# Substitutions in a helical minibinder against a sigma-70 ECF-like HTH protein

A tyrosine near the end of a long, alanine-rich helix was the landmark of the site on the target, an RNA polymerase sigma-70 ECF-like HTH domain-containing protein. The starting design, a 68-residue minibinder, laid two helices along that one.

Target sequence, possibly a single domain of the protein: MAKQKKPSIPPEIKSYIDEVAKKTAAAVSDAYKPLQQPQNAKAAFKNTEARLYALPVLKVKIKDDKEKIEELRTYGTPARSKSITRFSKSSTRMDPEEALEAIIKDKQACIESDQHEVDVLEEALEIIKPDPYYESVSGRYFEGLDNEAIAESLGCDATTVWRNRQRLIKSLSVRLYGTAAID

Starting binder: SEILRELDEYVEGLIAELAREIRRDWREYYKEIGLPYDKKMVEIIVKEAVIALYAVKRVIRRKVKALQ

All structures and effects on binding described here came from computational prediction, and none from laboratory measurement.

In the starting model, the target's Tyr32 touched Trp26 of the binder's first helix and Ile45 of its second. Each variant made one substitution in the parent sequence, meaning the best design up to that point.

## Ile60Ser

Ile60, late in the binder's second helix, rested against the target's Ile17. Replacing it with serine left predicted affinity about the same. Serine still touched Ile17, and binder Val11 and Val59 gained contacts with target Ile17 and Tyr16, respectively. These neighbors may have compensated for the smaller side chain. The parent sequence kept isoleucine.

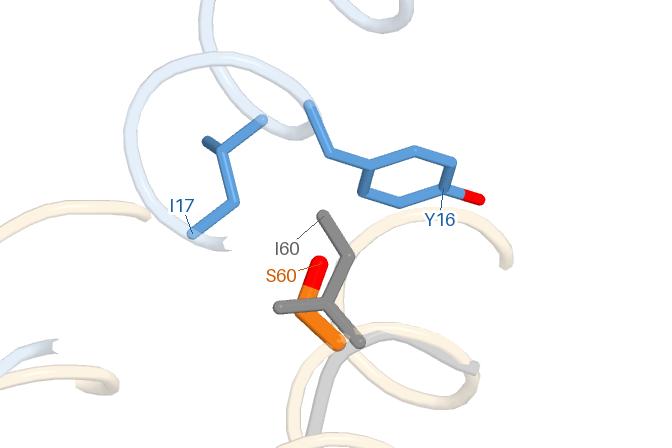
Ile60Ser is shown beside target Tyr16 and Ile17, with the old side chain in gray, the new one in orange and target residues in blue. In every panel, a dashed line is a polar contact in that particular model; the text follows the consensus of the predictions, so the two can differ.

## Ile22Leu

In the first helix, Ile22 lay against the target's Ser29. The calculation had no real preference between it and leucine, so isoleucine stayed. Leu22 only grazed target Ala25 and Ser29, while binder Met41 picked up target Tyr32. Small losses and gains in packing may have balanced out.

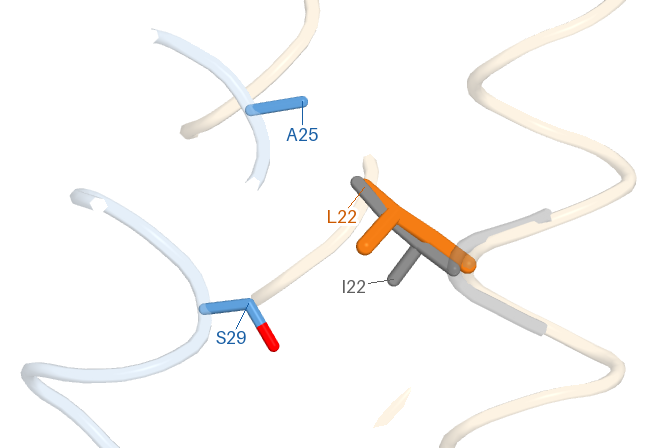
Ile22Leu is shown with target Ala25 and Ser29.

## Glu32Ser

The binder's Glu32, near the end of the first helix, formed a salt bridge with target Lys42 and a backbone hydrogen bond to target Asn40. Serine was computed to be roughly neutral and was not carried forward. It made no lasting contact with the target, which suggested that the original interactions contributed little. Surface salt bridges often do, because water competes for both charges.

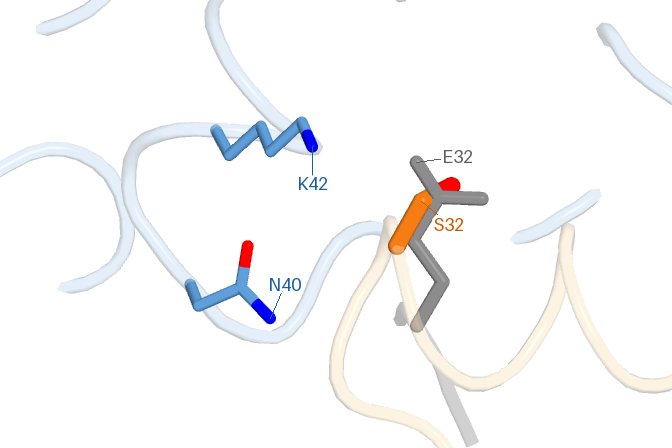
Glu32Ser is shown with target Asn40 and Lys42.

## Asp25Glu

Asp25 of the first helix paired with the target's Lys33 but also sat near the like charge of its Asp30. Lengthening it to glutamate brought neither a predicted gain nor a loss, and the parent sequence stood. Glu25 held no steady contact, so an attraction and a repulsion disappeared together, perhaps canceling.

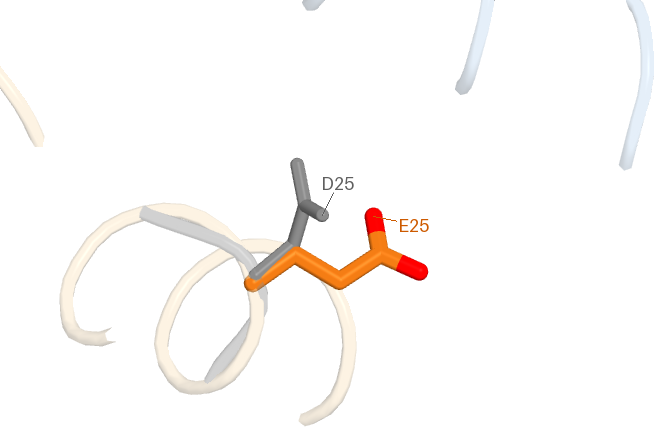
Asp25Glu is shown with the old binder overlaid on the new pose and no target residue near enough to draw.

## Glu6Lys

Early in the first helix, Glu6 lay against Ser8 and Ile9 in the target's N-terminal loop and hydrogen-bonded to the Ile9 backbone. The lysine variant was about level by the score and was not adopted. The binder shifted, Lys6 touched target Pro7, and binder Tyr10 met Ile9. At this stage, an alternative placement apparently served about as well as the original.

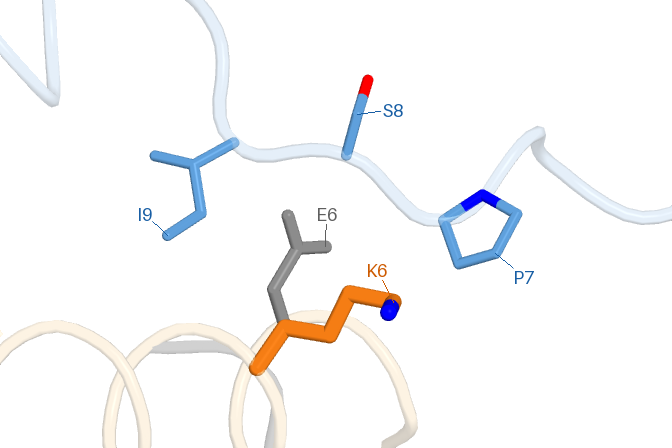
Glu6Lys is shown with target Pro7, Ser8 and Ile9.

## Ile33Glu

Ile33 closed the first helix, touching target Gln36 and Ala43 and sharing a backbone hydrogen bond with target Gln39. Glutamate here was expected to enhance affinity, and the variant became the parent sequence.

Glu33 hydrogen-bonded to the target's Gln37. Binder Arg27 also reached a separate helical stretch of the target, contacting Ala109 and bonding to its backbone, while binder Glu6 added a hydrogen bond to target Ser8. A carboxylate is a good partner for a glutamine amide, and this pairing plausibly seated the binder where it could engage a broader surface.

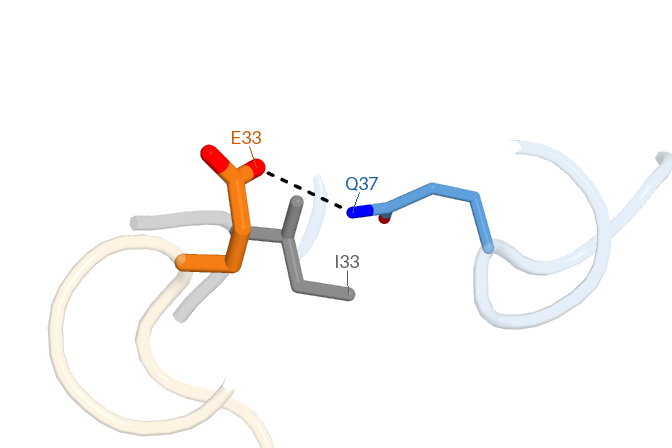
Ile33Glu is shown with target Gln37.

## Glu6Ser

In the new parent sequence, Glu6 hydrogen-bonded to both Ser8 and the Ile9 backbone of the target. Shortening it to serine produced a large predicted loss. Ser6 bonded to the backbone of target Pro7 instead, the pose moved, and the distant binder Arg27 lost its hold on target Ala109 and Ser113.

Glu6 may have anchored the placement that Arg27 needed. That would fit the earlier tolerance of lysine, which was tried before the Arg27 contacts existed, although the two variants differed in both side chain and background.

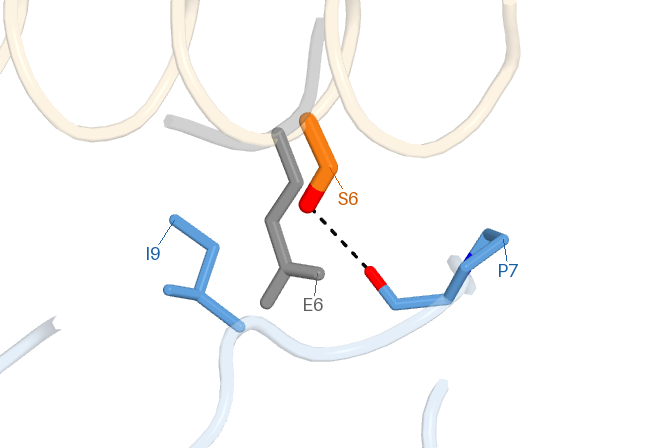
Glu6Ser is shown with target Pro7 and Ile9.

## Glu6Pro

The same glutamate, with its bonds to target Ser8 and Ile9, was changed to proline. The calculation strongly disfavored this substitution. Pro6 leaned on target Pro7, the binder shifted, and its Arg27 again parted from target Ala109 and Ser113. Proline cannot reproduce glutamate's hydrogen bonds and can distort a helix, but the similar result with serine pointed to the lost anchor as the shared cause.

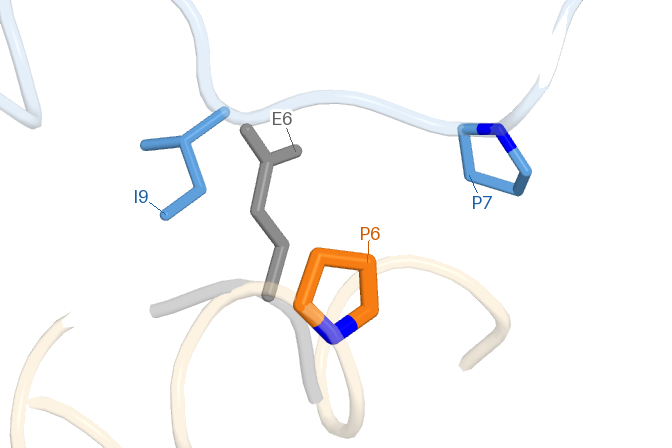
Glu6Pro is shown with target Pro7 and Ile9.

## Pro36Glu

Pro36, in the loop between the binder's helices, nestled against target Arg51 and Glu117. The glutamate variant was far inferior by the score. Glu36 found no stable partner, the pose changed, and the contacts of binder Arg27 vanished. Proline's rigid ring probably shaped the loop while supplying a compact packing surface, and a negative charge near Glu117 may have added a penalty.

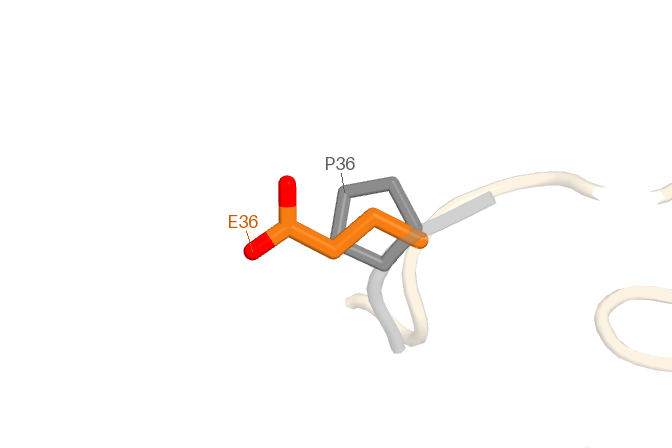
Pro36Glu is shown with the old binder overlaid on the new pose and no target residue within drawing range.

## Glu48Leu

From the second helix, Glu48 only brushed the target's Val28 and Tyr32. Leucine was computed to be highly unfavorable. It did pack against Tyr32, but binder Arg27 lost its hydrogen bonds to target Ala109 and Ser113, and binder Tyr30 stopped packing against target Gln36. Those losses apparently outweighed the new hydrophobic contact, though how the substitution caused them was unclear.

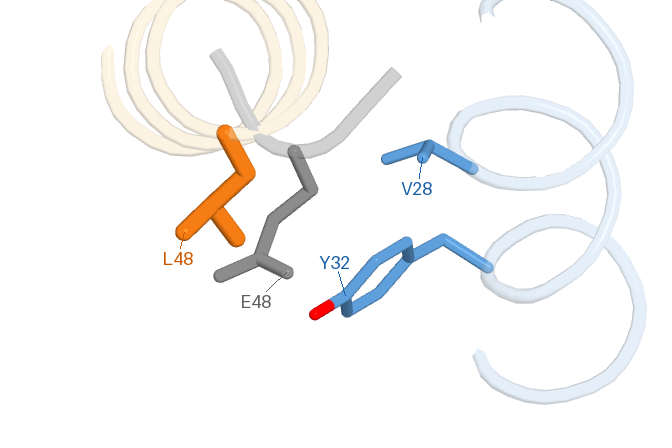
Glu48Leu is shown with target Val28 and Tyr32.

## Leu35Val

The binder's loop residue Leu35 touched both Gln36 and Tyr177 of the target. Valine in its place was expected to reduce affinity sharply. It kept neither contact, and in the shifted pose binder Trp26 left Gln36 and binder Arg27 left target Ala109. The shorter, beta-branched side chain probably could not span the space that leucine filled.

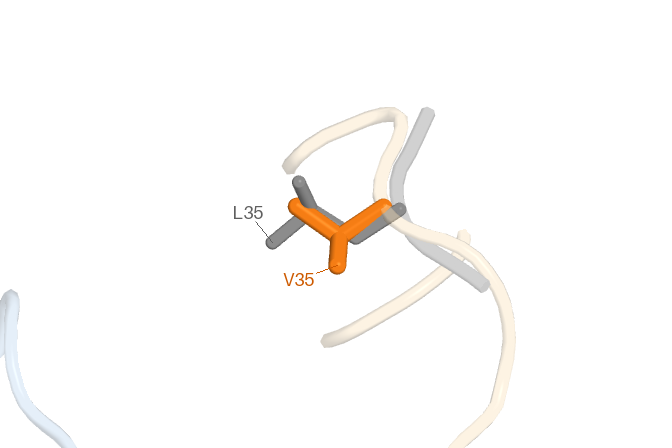
Leu35Val is shown with the old binder overlaid on the new pose and no target residue close enough to include.

## Glu33Ala

Glu33, the hydrogen-bonding partner of target Gln37, was trimmed to alanine. The result was a predicted loss, so glutamate remained. Ala33 made no persistent contact, and binder Arg27 came away from target Ala109 and Ser113. New contacts from binder Asp38 and Met41 to target His116 evidently did not compensate. The benefit of Ile33Glu therefore seemed to depend on what glutamate added, beyond the removal of isoleucine.

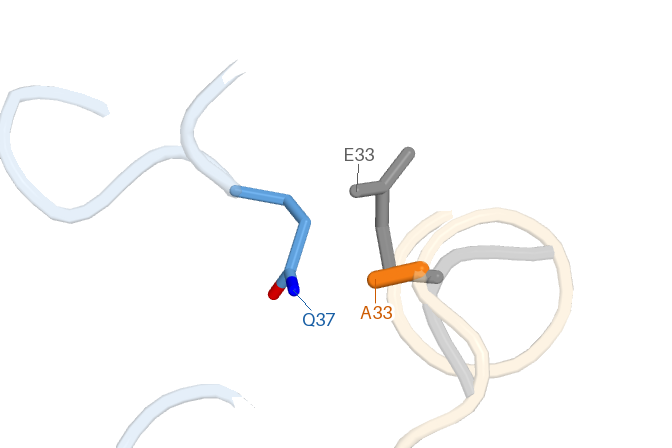
Glu33Ala is shown with target Gln37.

## Ala49Phe

Ala49, in the second helix, touched Val28 on the target's long helix. The phenylalanine variant was superior by the score and became the parent sequence, retaining Glu33.

The ring lay across target Thr24 and Ala25. Nearby, binder Ile22, Trp26 and Ile44 gained packing against target Ala25, Ser29 and Tyr32, respectively, although binder Ile45 lost Ser29. Small side chains leave room on a helix surface, and phenylalanine likely filled space that alanine could not reach.

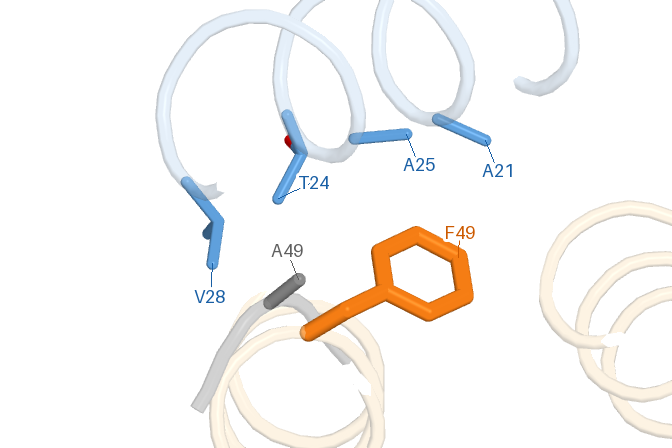
Ala49Phe is shown with target Ala21, Thr24, Ala25 and Val28.

## Leu35Phe

Leu35, still set against target Gln36 and Tyr177, was enlarged to phenylalanine. A large predicted loss followed, and leucine was kept. The ring touched target Gln36, Gln37, Pro38 and Ala43 but gave up Tyr177, while the binder moved and its Arg27 lost target Ala109 and Ser113. Together with the valine result, this suggested that the position needed leucine's particular size and shape.

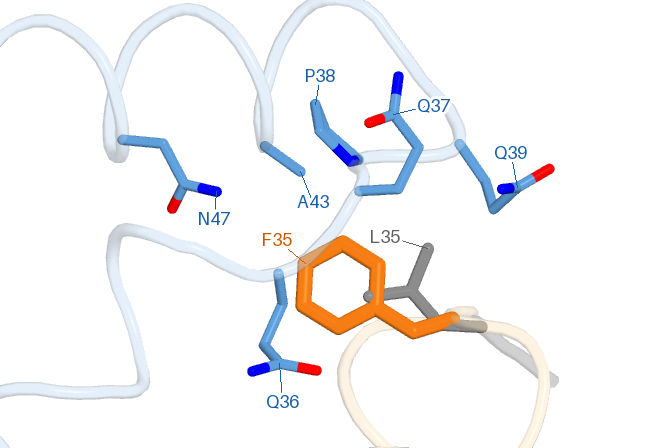
Leu35Phe is shown among target residues including Gln36, Gln37, Pro38 and Ala43.

## Leu7Met

Leu7, early in the first helix, made hydrophobic contact with the target's Ile9. Methionine was heavily disfavored by the calculation and was not kept. The variant could not be placed reliably on the target, so no contacts were available to explain the effect of so conservative a change.

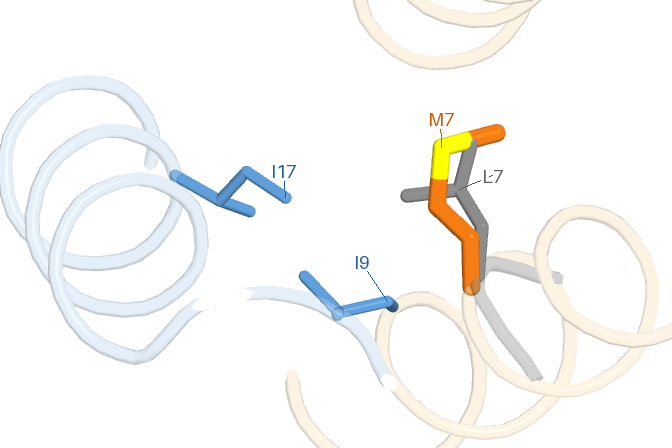
Leu7Met is shown with target Ile9 and Ile17, with the variant superimposed on the earlier design's pose.

## The design with Ile33Glu and Ala49Phe

The best design overall carried Ile33Glu and Ala49Phe. It was far superior to the starting binder by the score, and its interface was predicted with confidence.

Final binder: SEILRELDEYVEGLIAELAREIRRDWREYYKEEGLPYDKKMVEIIVKEFVIALYAVKRVIRRKVKALQ

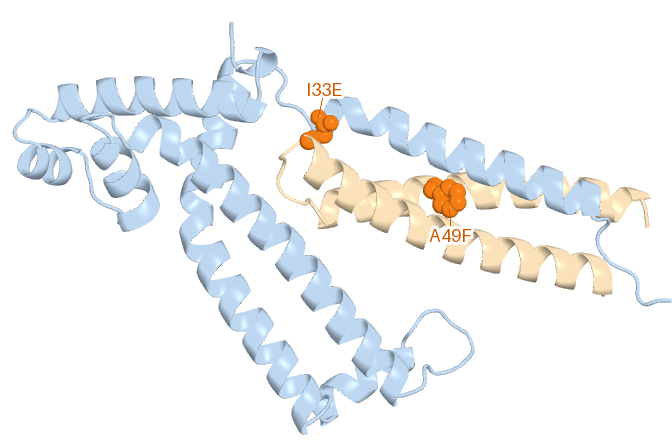
The whole final complex is shown with the target in pale blue, the binder in pale orange and the side chains that differ from the start as orange spheres.

## What the predictions favored

Along the target's long helix, the predictions favored a hydrophobic binder face that included Leu14, Leu18, Ile22 and Leu53, with an aromatic ring at position 49 over target Thr24 and Ala25. Binder Trp26, Met41, Ile44 and Ile45 gathered around target Tyr32, though none of these four was varied.

Near the binder's N-terminus, the preferred residues were glutamate at 6, bonding to the target's loop, and leucine at 7. Around the binder's turn, they were glutamate at 33 for target Gln37, leucine at 35 and proline at 36. Binder positions 22, 25, 32 and 60 each tolerated one substitution, tested only in the starting design.

The calculations argued against serine or proline at 6, methionine at 7, alanine or isoleucine at 33, valine or phenylalanine at 35, glutamate at 36 and leucine at 48. Every disfavored variant that could be placed had lost the hydrogen bond from binder Arg27 to the backbone of target Ala109. Arg27 itself was never substituted, so its role remained an inference, but the predictions favored designs that preserved this reach across the target over those that traded it for new contacts elsewhere.